User: The target is the flagellar assembly factor FliW from Bacillales.

Target sequence: MSGTQNISIGKLFFEEGLPGFPDMQFFNISKEEANAPFYQMNSTEDETIGFWLIDPFVFFPEYQFVLPEYAKASLRLEDQNPSVAVLNIITLREEGQITINLKAPIVINRENRMAKQVILNEESYSLRHPLFQ

Starting minibinder sequence: LKIRAALKSPKLLREIIEESIRMMEAGQLFFGAIQLLEIAWMVAQSGNRELMETYLEVIREGRDEARGTENYLALKQLYKDFLKIYESQ

Co-folded model of the target and the binder:
Amino acid sequence: MSGTQNISIGKLFFEEGLPGFPDMQFFNISKEEANAPFYQMNSTEDETIGFWLIDPFVFFPEYQFVLPEYAKASLRLEDQNPSVAVLNIITLREEGQITINLKAPIVINRENRMAKQVILNEESYSLRHPLFQ
Amino acid sequence: LKIRAALKSPKLLREIIEESIRMMEAGQLFFGAIQLLEIAWMVAQSGNRELMETYLEVIREGRDEARGTENYLALKQLYKDFLKIYESQ
Repeated sequence: MSGTQNISIGKLFFEEGLPGFPDMQFFNISKEEANAPFYQMNSTEDETIGFWLIDPFVFFPEYQFVLPEYAKASLRLEDQNPSVAVLNIITLREEGQITINLKAPIVINRENRMAKQVILNEESYSLRHPLFQ
Repeated sequence: LKIRAALKSPKLLREIIEESIRMMEAGQLFFGAIQLLEIAWMVAQSGNRELMETYLEVIREGRDEARGTENYLALKQLYKDFLKIYESQ
């Protein structure tokens, strides 16, 4: 038994839940290492539901997208200088690769801690992009 | 704290990498792989070439021991990726 003490960053509220988990609205987000770009997000409503996230800009500096107006409204983002964070879900594929979902970032309004997984309409972004190239 | 201690010496780094591999062997493949990725990132950021070489050595050993299992592909990929980082520095 070896434990690393997770650093709690806060709670997130997904007003509309997550795709595939529409009833899961409340998550706690934490880190194992303060300086690393890896995050854990776990449902406070069902302990068996959790995700690993990364800061995509550390690995993909050119990653960018236009947040749709409906998502801005849903997150209650201010018109000027919105304070947002972006995290993306990572998974392990059968071939042993760790992949990142670049097509569906989780966007967080830092001021009210509302969050939404936003499906981008950019065709070049992959649901299963390799984390290392 | 234990992962952070990995940067203190090659011996501690080896121990925590081997623990992560044991987690993969015990059926926690994804969690173990993510821990190895976190360790890789911290070692690379440190710039400490001895620690980077230790990481490569221990991962290579784990990969070779995992032949014929699903863990092999994950460890093989981690080795390839980290070797590229090591060679770029």

All structures and binding changes here are computed predictions, not laboratory measurements. In the first round, what comes of mutating binder phenylalanine 30 to glutamate?

Reply: Phe30, in helix 3, rests against the target's Trp52, Thr91 and Leu92. The mutation is predicted to boost binding greatly, and this variant becomes the running best. Glu30 loses the Thr91 contact but keeps the other two and hydrogen bonds to the backbone of Leu92, while binder Ala33 settles against that same leucine. The new bond, which a phenyl ring cannot make, probably anchors the helix.

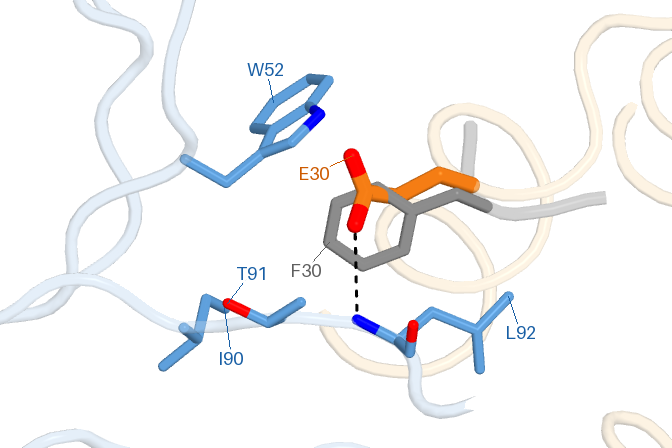
Binder phenylalanine 30 to glutamate, with the old side chain in gray, the new one in orange, and target Trp52, Ile90, Thr91 and Leu92 in blue. Each close-up shows one of several predicted models, with close polar atoms joined by dashes; the text follows the consensus of the predictions, so the two can differ.

User: With Glu30 in place, what about glutamine 77 to serine?

Reply: Gln77, in binder helix 5, lies against target Gly96 and Gln97. Predicted binding is essentially unchanged, so the running best stays. The shorter serine only grazes those residues, suggesting that close contact here adds little.

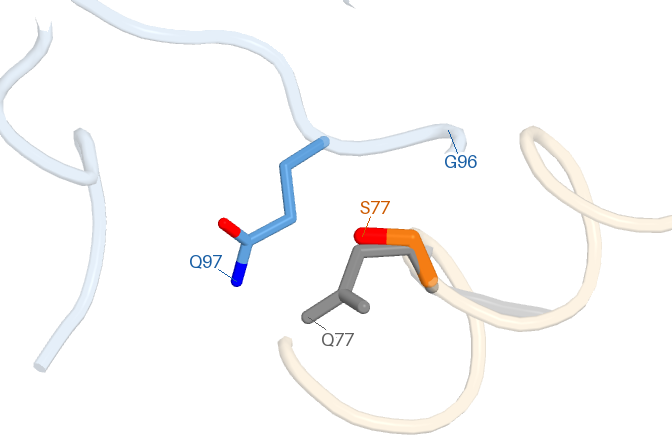
Binder glutamine 77 to serine, beside target Gly96 and Gln97.

User: And leucine 1 to glutamine together with alanine 33 to isoleucine?

Reply: Leu1, at the binder's tip, has no lasting target contact, while Ala33 in helix 3 touches target Leu92. The pair is predicted to be strongly deleterious and is dropped. Gln1 reaches target Glu33 and Ile33 meets target Ile98, but binder Glu30 loses its hydrogen bond and binder Ile34 leaves target Ile90. The bulkier isoleucine may displace the helix, though neither mutation is tested alone.

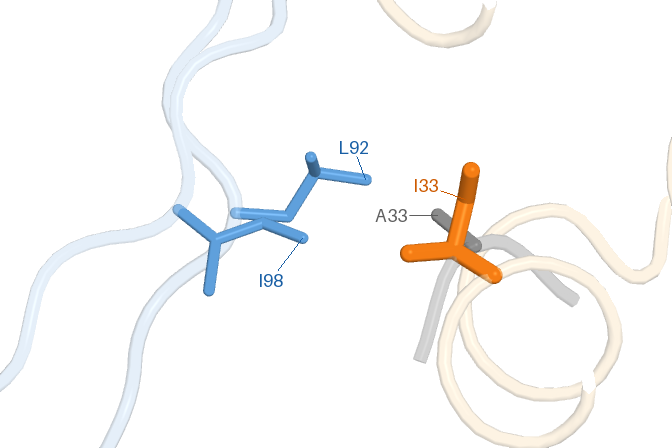
Binder alanine 33 to isoleucine, with target Leu92 and Ile98.

User: What if leucine 1 to glutamine comes with tryptophan 41 to threonine?

Reply: Leu1 has no regular partner, whereas Trp41 in helix 3 spans target Ala36, Pro37, Phe38, Val58 and Phe59. Predicted binding is sharply reduced, and neither mutation is kept. The variant cannot be placed reliably on the target, so its contacts are unknown. Threonine is plausibly too small to cover that hydrophobic patch, although Gln1 may contribute.

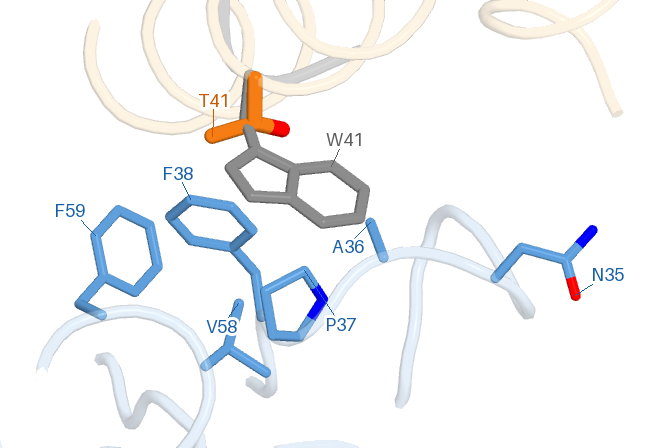
Binder tryptophan 41 to threonine, overlaid on the earlier design's pose near target Ala36, Pro37, Phe38, Val58 and Phe59.

User: How does leucine 37 to valine fare?

Reply: Leu37, in helix 3, contacts target Phe38, Ile98, Leu131 and Phe132. Valine is predicted to diminish binding, so the running best keeps leucine. Only the Leu131 contact disappears, which may not explain the result. Valine branches close to the backbone and tends to suit helices poorly, so its shape could matter more than its size.

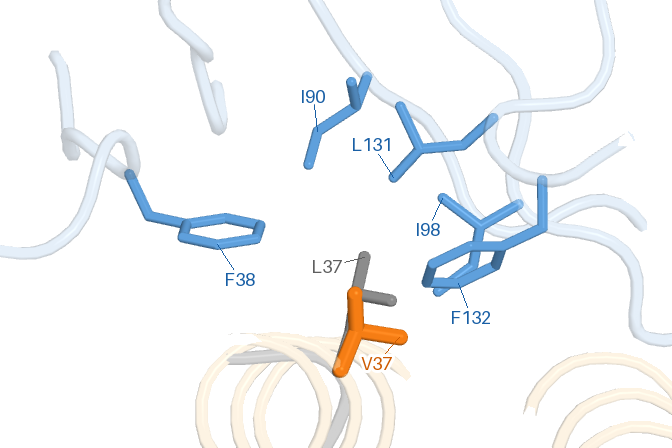
Binder leucine 37 to valine, among target Phe38, Ile90, Ile98, Leu131 and Phe132.

User: What does phenylalanine 31 to asparagine do?

Reply: Phe31, also in helix 3, leans on target Trp52. This mutation is predicted to be beneficial and joins Glu30 in the running best. Asn31 hydrogen bonds to Trp52, while binder Leu37 slips away from target Leu131. Tryptophan has a ring NH that can donate a hydrogen bond, so a compact polar partner may suit it better than another aromatic ring.

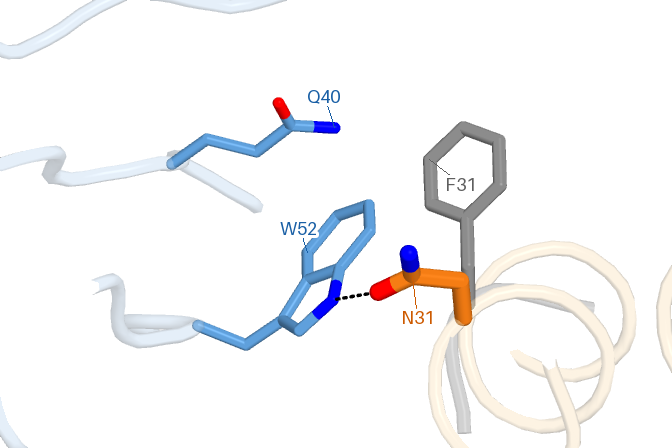
Binder phenylalanine 31 to asparagine, with target Gln40 and Trp52.

User: On that background, what about methionine 42 to tyrosine?

Reply: Met42, in helix 3, only brushes target Glu33 and Ala36. Tyrosine is predicted to destabilize the complex considerably and is not retained. It presses against both residues and hydrogen bonds to the Ala36 backbone, but binder Arg4 loses its salt bridge to target Glu33. Accommodating the ring against this target loop may cost more than the added contacts return.

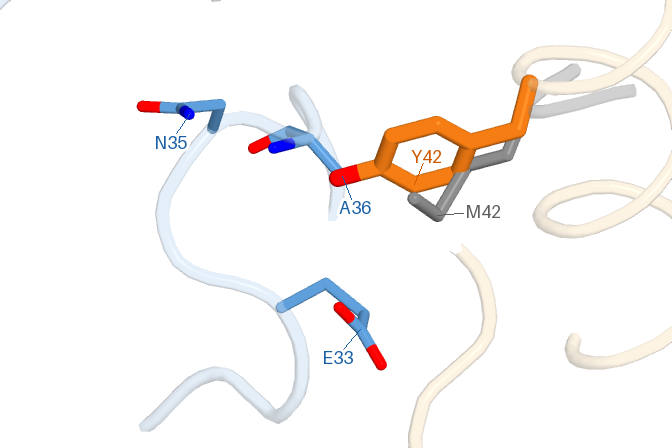
Binder methionine 42 to tyrosine, near target Glu33, Asn35 and Ala36.

User: Suppose a round combines glutamate 30 to leucine with glutamine 77 to glutamate?

Reply: Glu30 touches target Leu92 and bonds to its backbone, and Gln77 sits against target Gly96 and Gln97. Together the mutations are predicted to diminish binding severely, leaving the running best as it is. Glu77 keeps the same neighbors, while Leu30 lies against target Trp52 and binder Ala33 loses Leu92. Leucine's side chain cannot hydrogen bond, a likely cause given the first round, but the new charge at position 77 could also matter.

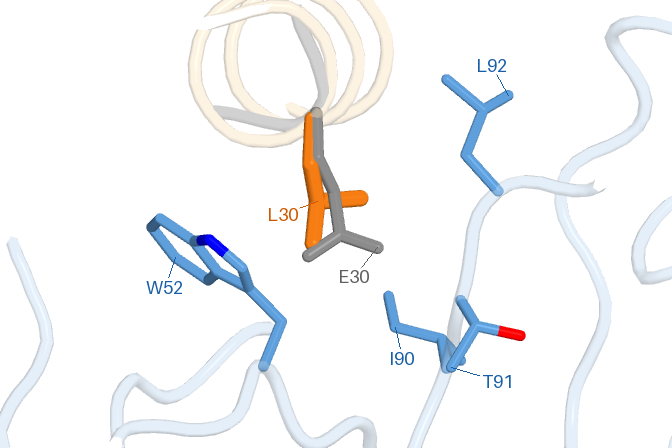
Binder glutamate 30 to leucine, with target Trp52, Ile90, Thr91 and Leu92.

User: What happens with aspartate 81 to glutamate?

Reply: Asp81, in helix 5, touches target Phe132. The mutation is predicted to be neutral and is not carried forward. Glu81 keeps that contact, so either acidic side chain seems to fit. Elsewhere, binder Glu38 comes near the similarly charged target Glu32.

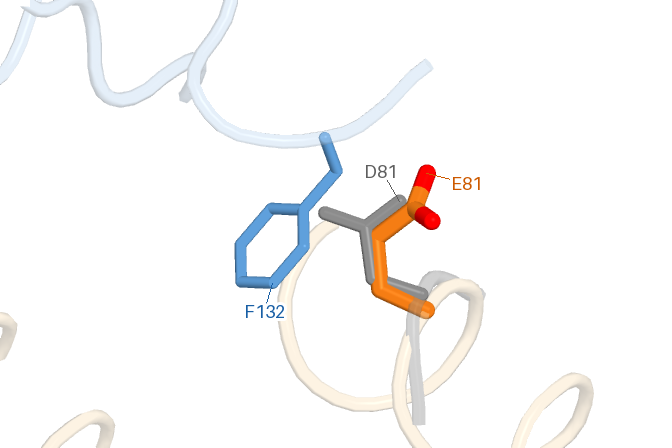
Binder aspartate 81 to glutamate, next to target Phe132.

User: And leucine 37 to asparagine plus aspartate 81 to proline?

Reply: Both original residues contact target Phe132, and Leu37 also meets target Phe38 and Ile98. The combination is predicted to be highly deleterious and is set aside. No dependable bound arrangement emerges. Asparagine brings a polar group to a hydrophobic patch and proline can disrupt helix 5, so either or both could be responsible.

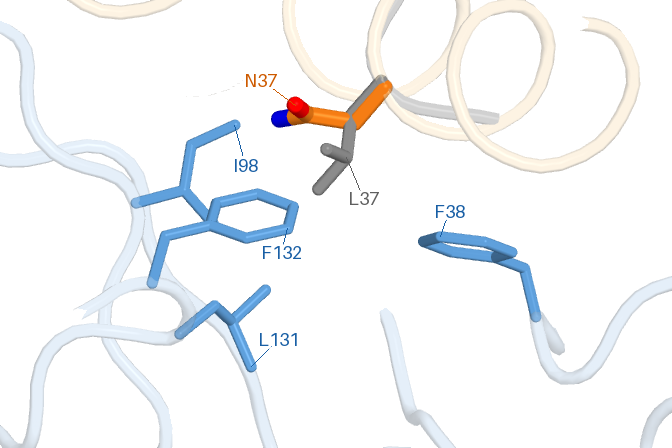
Binder leucine 37 to asparagine, overlaid on the earlier design's pose among target Phe38, Ile98, Leu131 and Phe132.

User: How about leucine 29 to arginine?

Reply: Leu29, in helix 3, rests on target Leu92. With arginine, predicted binding is about the same, and the running best stands. Arg29 still meets Leu92, perhaps through the nonpolar stretch of its side chain. The salt bridge from binder Arg4 to target Glu33 disappears here too, so its loss alone is unlikely to explain the Tyr42 result.

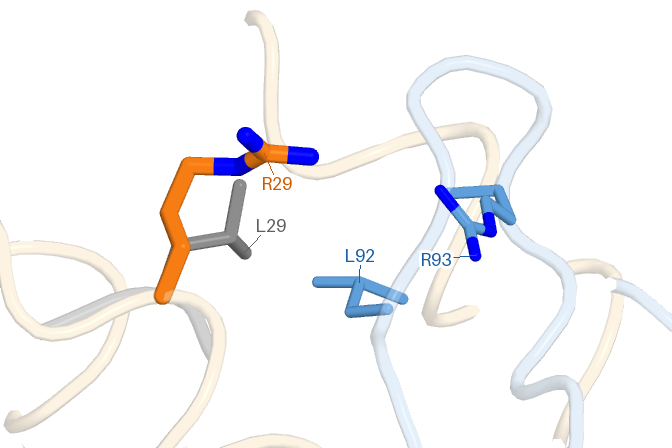
Binder leucine 29 to arginine, beside target Leu92 and Arg93.

User: What is the prediction for leucine 37 to tyrosine?

Reply: In the running best, Leu37 touches target Phe38, Ile98 and Phe132. Tyrosine is predicted to be neutral, so leucine stays. Tyr37 retains Ile98 and Phe132 but not Phe38, and binder Glu38 parts from target Glu33. The site apparently tolerates a larger ring without profiting from it.

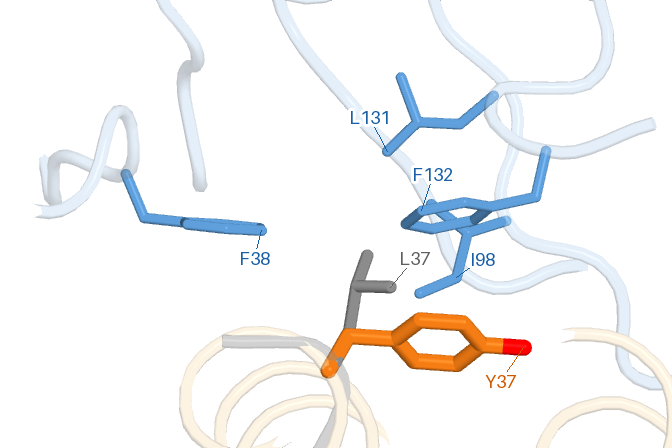
Binder leucine 37 to tyrosine, with target Phe38, Ile98, Leu131 and Phe132.

User: What if leucine 29 to tryptophan accompanies leucine 37 to tyrosine?

Reply: Leu29 contacts target Leu92, and Leu37 contacts target Phe38, Ile98 and Phe132. This pair is predicted to destabilize the complex greatly and is discarded. The new rings keep those partners, but binder Ile3, Glu30 and Asn31 lose their hydrogen bonds to target Glu33, Leu92 and Trp52, respectively. Since Tyr37 alone is neutral, the bulk of Trp29, by itself or with Tyr37, probably shifts the binder out of alignment.

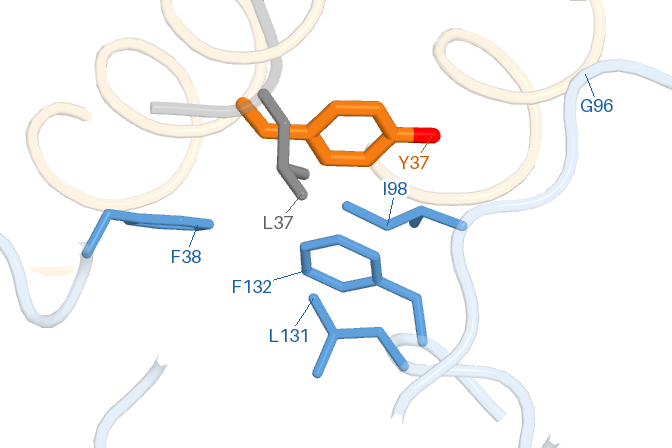
Binder leucine 37 to tyrosine in the paired variant, among target Phe38, Gly96, Ile98, Leu131 and Phe132.

User: What follows from glutamate 38 to alanine with aspartate 81 to valine?

Reply: Binder Glu38, in helix 3, lies against target Glu33, Ala36 and Phe38, while Asp81 meets target Phe132. Predicted binding is greatly reduced, and both original residues stay. Ala38 reaches only Phe38, and Val81 still touches Phe132. Lost contact with the target loop may be the cause, or valine may sit poorly in helix 5; this round cannot separate the two.

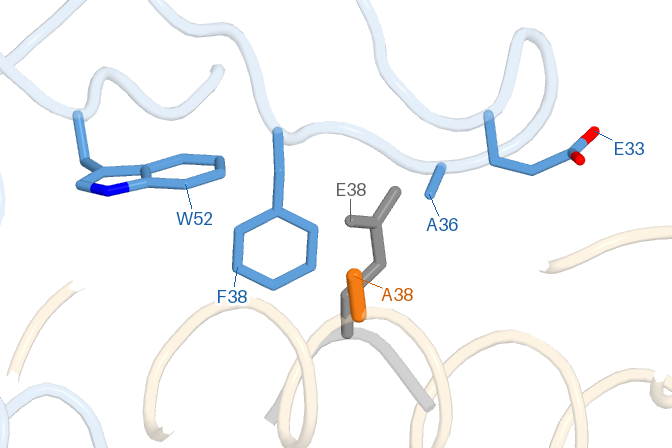
Binder glutamate 38 to alanine, near target Glu33, Ala36, Phe38 and Trp52.

User: And lysine 2 to tyrosine?

Reply: Lys2, in the binder's opening loop, skims target Glu32 and Glu33. The mutation is predicted to be deleterious and is not adopted. Tyr2 finds no consistent partner. An aromatic ring may be ill suited beside this acidic loop, but such faint contacts explain little.

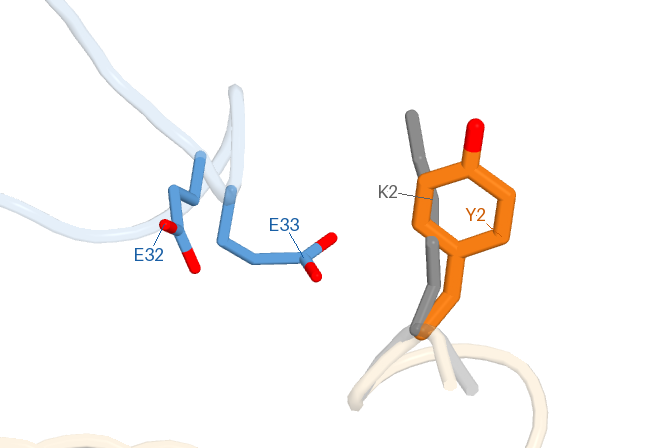
Binder lysine 2 to tyrosine, with target Glu32 and Glu33.

User: What about lysine 2 to serine with leucine 37 to alanine?

Reply: Lys2 lightly touches target Glu32 and Glu33, and Leu37 sits against target Phe38, Ile98 and Phe132. Predicted binding is improved, and both mutations enter the running best. Ser2 grazes Glu33, Ala37 keeps both phenylalanines but loses Ile98, and binder Gln35 gains contact with target Trp52. Small, helix-favoring alanine may let helix 3 seat better, though the credit cannot be divided between the mutations.

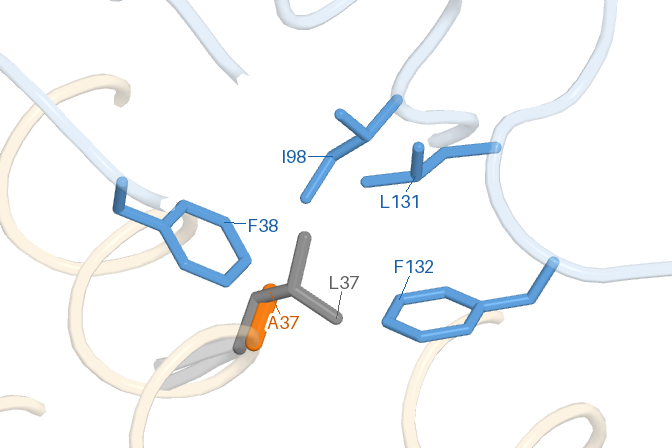
Binder leucine 37 to alanine, among target Phe38, Ile98, Leu131 and Phe132.

User: Which design ranks highest overall?

Reply: The one carrying Ser2, Glu30, Asn31 and Ala37. Its predicted binding is far better than that of the start, and its interface is modelled with confidence.

Its sequence is: LSIRAALKSPKLLREIIEESIRMMEAGQLENGAIQLAEIAWMVAQSGNRELMETYLEVIREGRDEARGTENYLALKQLYKDFLKIYESQ

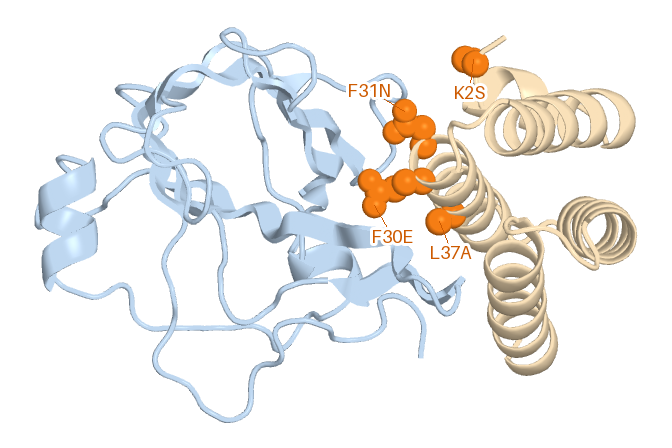
The whole final complex, with the target in pale blue, the binder in pale orange, and side chains that differ from the start as orange spheres.

User: So what does this target want from a binder?

Reply: The predictions favor an interface carried by binder helix 3, with polar anchors beside hydrophobic packing. Positions 30 and 31 do best with hydrogen-bonding side chains: glutamate for the backbone of target Leu92, and asparagine for target Trp52. Hydrophobic Ile34 meets target Phe38, Trp52 and Ile90, and the broad ring of Trp41 covers the patch around target Pro37, Phe38, Val58 and Phe59. At binder position 37, alanine is favored when paired with Ser2, leucine and tyrosine are comparable, and valine does worse.

Around that core, the backbones of binder Ile3 and Arg4 hydrogen bond to target Glu33, and binder Lys84 bonds to the backbone of target Gln133. The binder's edges allow some variation, since Arg29, Ser77 and Glu81 are each predicted to be neutral.

The predictions disfavor tyrosine at binder positions 2 and 42. On the less certain evidence of paired mutations, they also argue against tryptophan at 29, leucine at 30, added bulk at 33, shrinking Glu38 or Trp41, asparagine at 37, and proline or valine at 81. Overall, they favor preserving the hydrogen bonds to target Leu92 and Trp52 over adding larger side chains.